# Fitting a nanobody to a DUF4258 protein

The surface this nanobody covers spans short strands and neighbouring loops on a bacterial DUF4258 domain-containing protein. Aromatic and aliphatic side chains lie there among polar and charged ones.

Target sequence: MQNRHNNLPIMFSSHAKDSMRKRGADEGDIIKTIQQSQWQEAKEGRFEAKLDFPYNKDWNKKHYSTKQVNPVFVIEQGRVVVITVYVFYFN

Starting nanobody: DVQLVESGGGLVQPGGSLRLSCAASESIISIPLVAWYRQGPGEQRELVAVIDTRDETAYADSVKGRFTISRDNAKNMVYLLMSNLRPEDTAVYYCNRGLNGPWGQGTQVTVSS

In silico complex, binder last:
Amino acid sequence: MQNRHNNLPIMFSSHAKDSMRKRGADEGDIIKTIQQSQWQEAKEGRFEAKLDFPYNKDWNKKHYSTKQVNPVFVIEQGRVVVITVYVFYFN
Amino acid sequence: DVQLVESGGGLVQPGGSLRLSCAASESIISIPLVAWYRQGPGEQRELVAVIDTRDETAYADSVKGRFTISRDNAKNMVYLLMSNLRPEDTAVYYCNRGLNGPWGQGTQVTVSS
């Protein structure tokens, strides 16, 4: 049950935007992942999260049922700043 | 395992202030992230504020400008200073290592006239 929208502000670096375009993740995927998934510690004060999405489409001429979105982010200047995103496709 | 224990809740009138405390069983300088969450009756637990080891902070929009998270490494404490409280801030408040569970008992904040 969704009772409130208490979202941390999220910003995307230019590198993150390039990675999103190249790898097939949109802002909505990343925001949902950060808000709904457990945060894990990454190197150098960074954090990461992962979320699997139903996909059931072709990526690079091959069909995949699932897309996993894996943003890497930090907290800076009162916000979550997405540094990059990894995306994995699998069945 | 690091244990975090919440305290400082109570009954307060609208517009009032409270400071919640989060006491750690180990040094908080080794904890990458501490977060405050809250859960109202019949609601999902929601993130309110986070602080990392560099004292970088972020807040949910609903509390920004009214709540301040801070840490005191010497006392092994994380605080949530809540100002200009509203009835919708009524909830059990939890501090956590910025991750889902395990959750402590929490501390009840009730904002009511």

Every structure and every effect on binding described here is computed, not measured. Residues are numbered sequentially along each chain, without an antibody scheme. Each mutant changes the working design, meaning the best nanobody so far.

## CDR2 and CDR3

What does Ala58Ser + Gly98Trp do? In the binder's CDR2 loop, Ala58 rests against target Leu8 and Arg79, while Gly98 in CDR3 grazes target Trp39.

Result: The pair is predicted to impair binding severely. No reliable bound arrangement emerges, so contacts cannot explain the loss.

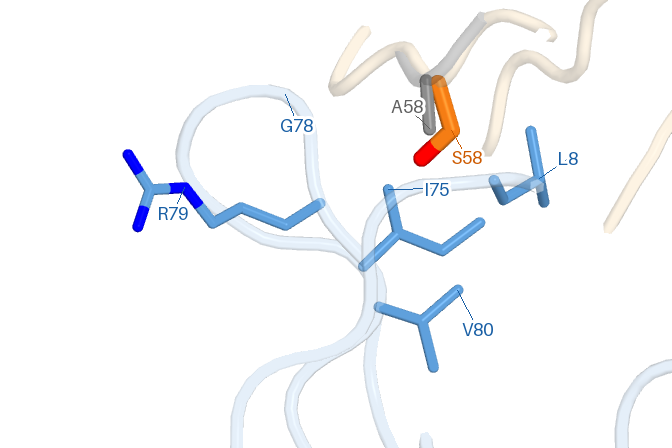
Ala58Ser overlaid on the earlier pose, with the old side chain gray, the new one orange, and target Leu8, Ile75 and Arg79 blue. These views use one predicted model apiece and draw its polar contacts as dashes; the text goes by what most predictions agree on, which may be fewer bonds.

How does Asp52Thr + Gly101Ser fare? Asp52 in CDR2 just reaches target Ile75, and Gly101 in CDR3 has no lasting partner.

Result: Predicted binding improves greatly, and this becomes the working design. Thr52 meets target Phe47, and residue 101 makes a backbone hydrogen bond with target Gln38. Binder Tyr37, Gln44 and Asn96 gain contacts with target Ser37, Gln36 and Gln38, respectively, although Glu46 loses its hydrogen bond to target Asn6 and Val50 leaves target Ile75. Removing a charge beside hydrophobic residues may help, but either change could be responsible.

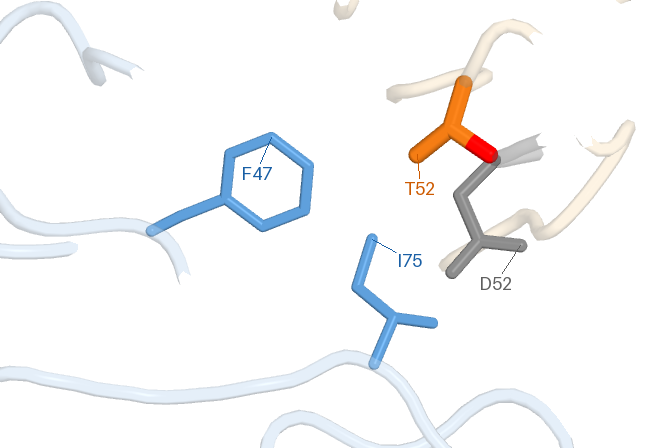
Asp52Thr beside target Phe47 and Ile75.

What about Val50Leu, at a CDR2 position now lying against target Trp39?

Result: It is predicted to impair binding sharply. Leucine keeps Trp39 and adds target Ile75, but binder Tyr37 loses its hydrogen bond to the target's Ser37 backbone, and Asn96 comes off target Gln38. The longer side chain may disturb the surrounding fit.

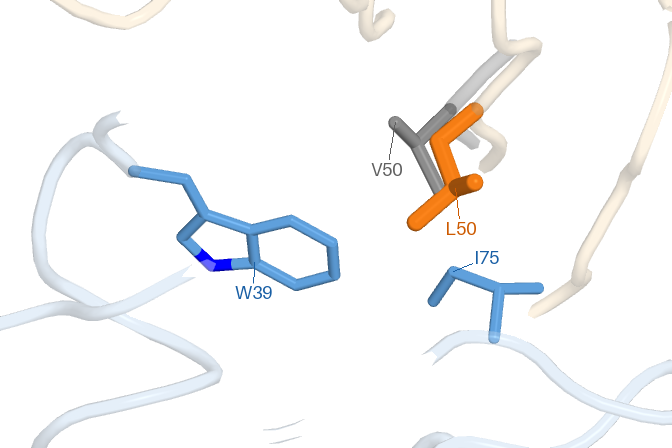
Val50Leu with target Trp39 and Ile75.

What happens with Gly98Gln alone, where glycine skims target Gln38 and Trp39?

Result: Modelled binding is strongly impaired, even though glutamine reaches target Gln40. The loop may depend on glycine's small size or backbone freedom.

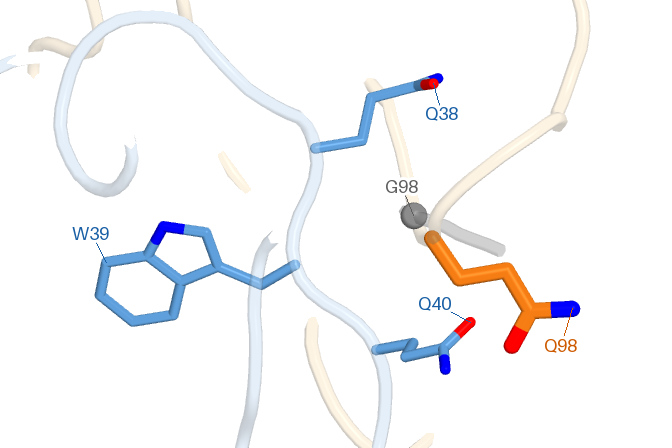
Gly98Gln near target Gln38, Trp39 and Gln40.

## CDR1 and the neighbouring loops

How does Pro32Val + Ala58Val affect the interface? Pro32 in CDR1 contacts target Glu41, and Ala58 now only brushes target Gly78.

Result: The mutant is predicted to improve binding, and both changes carry forward. Val32 keeps Glu41 and adds target Phe47, while Val58 nestles against target Pro9, Ile75 and Val80. Both valines plausibly bury more hydrophobic surface, though their contributions cannot be separated.

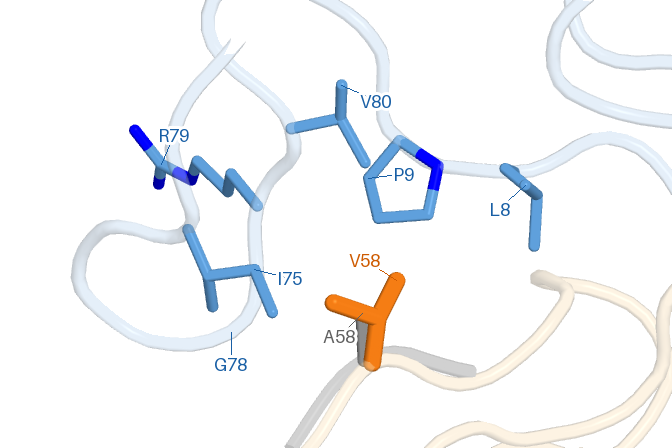
Ala58Val among target Pro9, Ile75, Gly78 and Val80.

What follows from Leu33Arg + Leu99Ser? Leu33 in CDR1 sits on target Trp39 and Phe47, and Leu99 in CDR3 on target Gln40.

Result: Predicted binding is greatly impaired. The nanobody docks differently, with Arg33 forming a salt bridge to the target's Asp52 and Ser99 touching target Phe90. A charge facing the aromatic pair may make the earlier arrangement unfavorable.

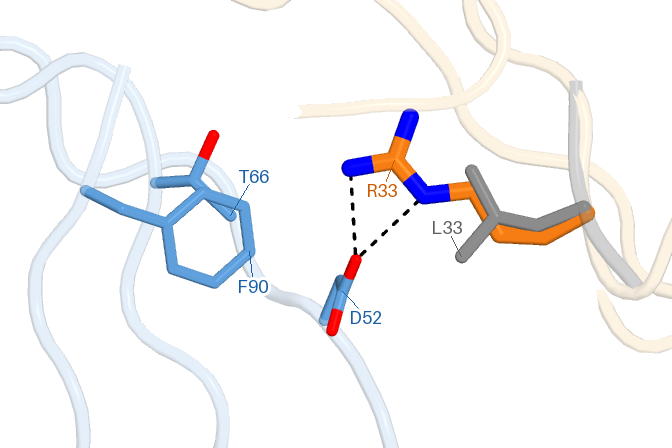
Leu33Arg with target Asp52, Thr66 and Phe90, the earlier binder overlaid on the mutant's pose.

What does Thr52Val + Gly98Thr do? Thr52 leans on target Phe47, and Gly98 lightly touches target residues 38 to 40.

Result: These changes are predicted to impair binding. Val52 adds target Ile75, and Thr98 presses against target Trp39 and Gln40. However, binder Tyr37 loses its bond to target Ser37, and Asn96 and Asn100 lose contacts with target Gln38. Those losses may outweigh the added packing.

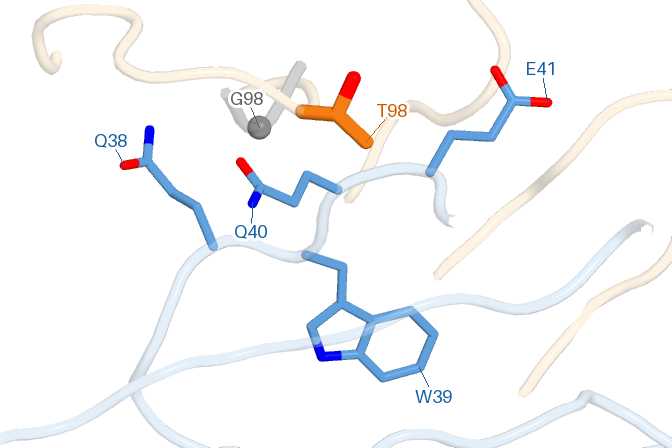
Gly98Thr alongside target Gln38 through Glu41.

And Thr57Arg, where the CDR2 threonine scarcely reaches target Ile75 and Gly78?

Result: Predicted binding is essentially unchanged, so threonine stays. Arginine makes the same marginal contacts, suggesting this side chain contributes little.

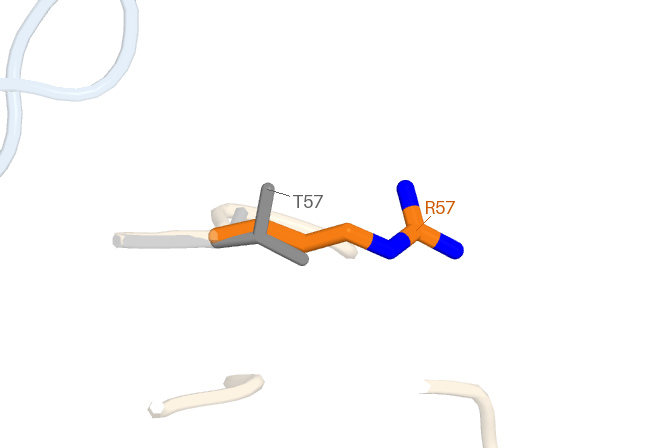
Thr57Arg, with no target residue near enough to draw.

How does Thr57Ser + Gly98Ala compare? Both original residues make only glancing contacts, Thr57 with target Ile75 and Gly78, and Gly98 with target residues 38 to 40.

Result: The pair is predicted to impair binding. Ser57 remains peripheral, and Ala98 gains a backbone hydrogen bond with target Gln38. Since position 57 tolerates arginine, losing glycine seems the likelier cause.

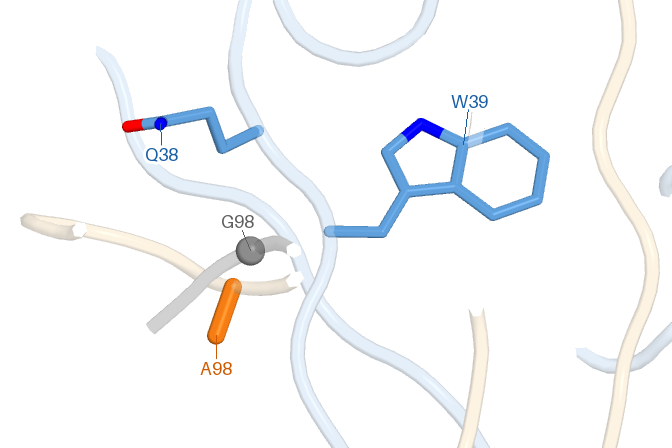
Gly98Ala next to target Gln38 and Trp39.

What about Leu33Val + Asn96Leu? Leu33 spans target Trp39 and Phe47, while Asn96 in CDR3 lies against target Gln38 and hydrogen-bonds to it.

Result: Computed binding is heavily impaired. Val33 keeps only Trp39, and Leu96 has no stable contact. The nanobody shifts, bringing Val32 and Thr52 onto target Trp39 and Arg54 into a salt bridge with target Glu41, while framework contacts to target Asn6, Gln36 and Ser37 are lost. Valine's shorter reach and the missing amide could both matter.

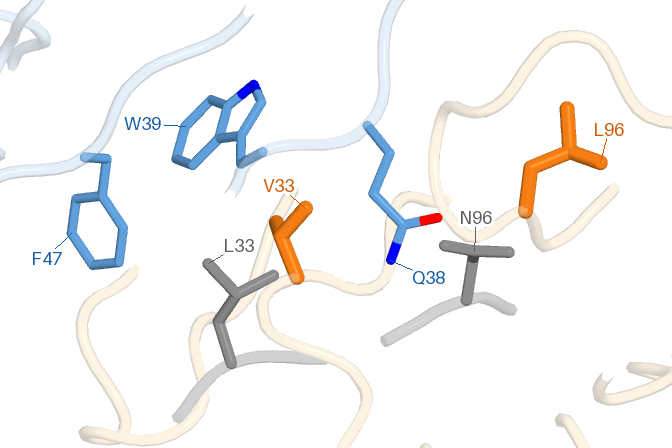
Leu33Val + Asn96Leu with target Gln38, Trp39 and Phe47.

## Around target Glu41 and the interface rim

What is the effect of Leu99Arg, replacing the leucine that rests on target Gln40?

Result: This change is predicted to improve binding and joins the working design. Arg99 forms a salt bridge with target Glu41 and a backbone-to-backbone hydrogen bond with target Trp39. A long, positive side chain appears well matched to the nearby carboxylate.

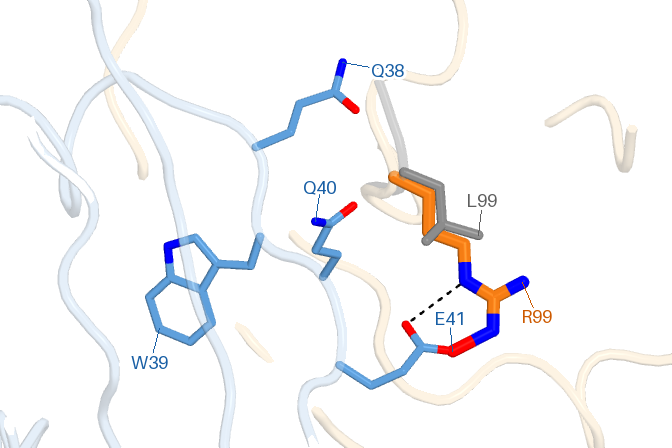
Leu99Arg beside target Gln38, Trp39, Gln40 and Glu41.

How does Arg99Ile + Ser101Lys fare? Arg99 engages target Trp39 and Glu41, and Ser101 has a backbone hydrogen bond with target Gln38.

Result: Predicted binding is impaired. Ile99 contacts target Gln38 and Gln40 but makes neither of arginine's bonds, which probably explains the decline. Lys101 retains the Gln38 bond, and Gly98 adds another.

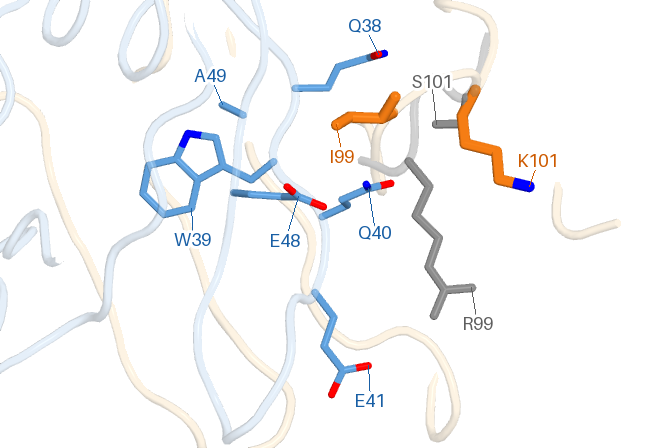
Arg99Ile + Ser101Lys near target Gln38, Gln40, Glu41 and Glu48.

What if those same partners of target Trp39, Glu41 and Gln38 become aromatic, in Arg99Tyr + Ser101Phe?

Result: This too is predicted to impair binding. Tyr99 lies against target Gln38, Gln40 and Lys50. Phe101 keeps the backbone bond to Gln38, while Gly98 gains one and Asn100 loses its own. Again, losing arginine's interactions is a plausible cause.

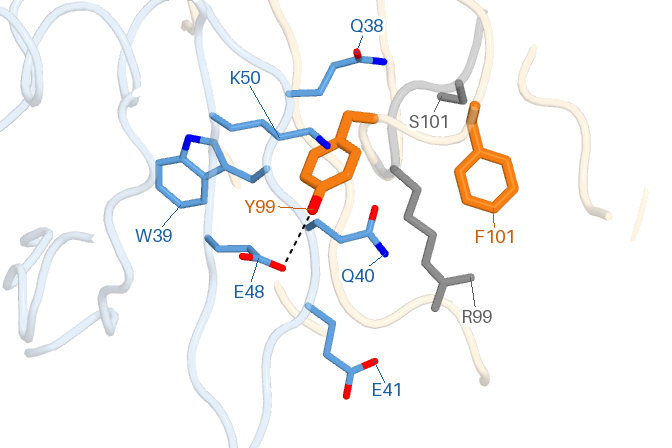
Arg99Tyr + Ser101Phe with target Gln38, Gln40, Glu41 and Lys50.

What does Val32Ile do in CDR1, where valine touches target Glu41 and Phe47?

Result: Modelled binding stays about level, and valine is retained. Isoleucine has the same partners, so its extra carbon seems to add little.

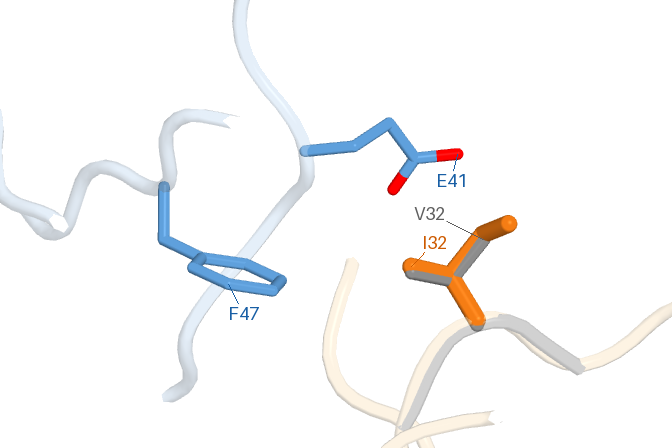
Val32Ile beside target Glu41 and Phe47.

And Glu56Met + Thr57Ser in CDR2? Both original residues graze target Ile75, and Thr57 also skims target Gly78.

Result: Little difference in binding is predicted, and neither change is kept. The contacts remain faint, as expected at the rim.

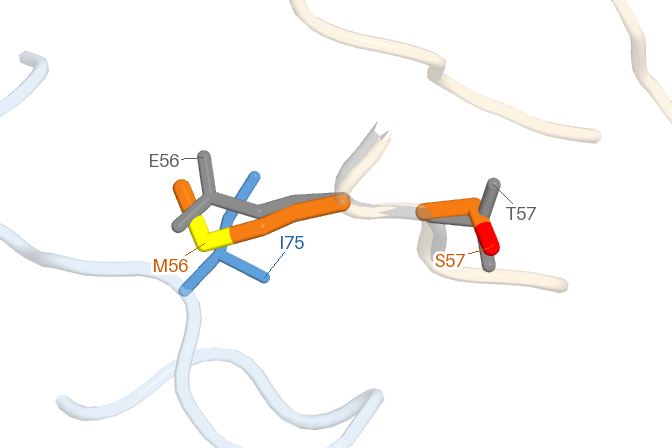
Glu56Met + Thr57Ser near target Ile75.

What comes of Gly98Met + Arg99His? Gly98 brushes target Gln38 and Trp39, while Arg99 bonds to target Trp39 and Glu41.

Result: The mutant is predicted to impair binding severely. Met98 gains no packing. His99 keeps the Trp39 backbone bond and touches target Gln40, but the salt bridge disappears. Binder Tyr37 also loses its bond to target Ser37, and Asn96 its packing against target Gln38. Added bulk and lost charge may both contribute.

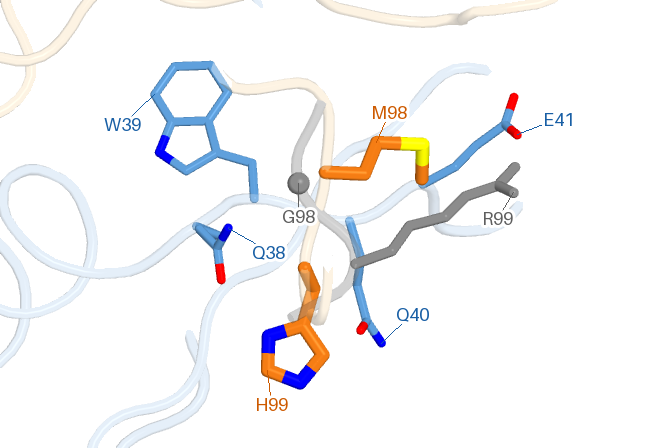
Gly98Met + Arg99His alongside target Gln38 through Glu41.

## The whole interface

The best design carries Pro32Val + Asp52Thr + Ala58Val + Leu99Arg + Gly101Ser. It is predicted to bind far better than the start, with a confidently modelled interface.

Final sequence: DVQLVESGGGLVQPGGSLRLSCAASESIISIVLVAWYRQGPGEQRELVAVITTRDETVYADSVKGRFTISRDNAKNMVYLLMSNLRPEDTAVYYCNRGRNSPWGQGTQVTVSS

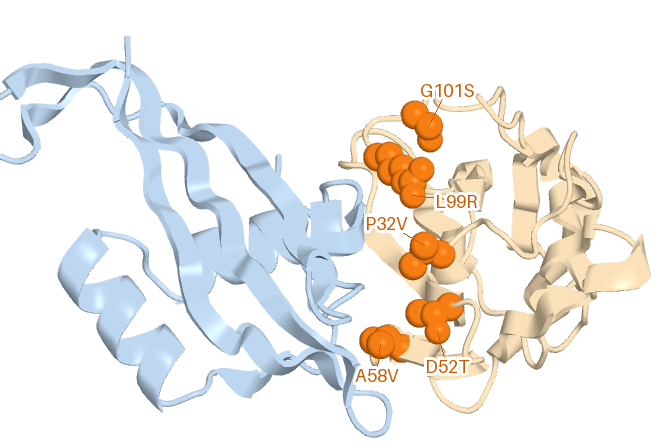
The final complex, with the target pale blue, the binder pale orange and changed side chains as orange spheres.

The predictions favor uncharged, medium-sized side chains over target Trp39 and Phe47: valine or isoleucine at binder position 32, with Leu33, Val50 and Thr52. Binder Val58 covers the hydrophobic patch of target Pro9, Ile75 and Val80, and framework Leu47 lies against target Leu8, Gln35 and Trp39.

They also favor a polar network, with binder Tyr37 bonded to target Ser37, binder Asn96, Asn100 and Ser101 to target Gln38, and binder Arg99 to target Glu41. Binder positions 56 and 57 appear more permissive.

Changes to avoid include enlarging Val50 to leucine and replacing Leu33, Arg99 or Gly98, although the Leu33 evidence comes only from paired changes. Every mutant lacking Gly98 has poorer predicted binding, and extra packing appears to be a poor trade when it disturbs the contacts to target Ser37 and Gln38.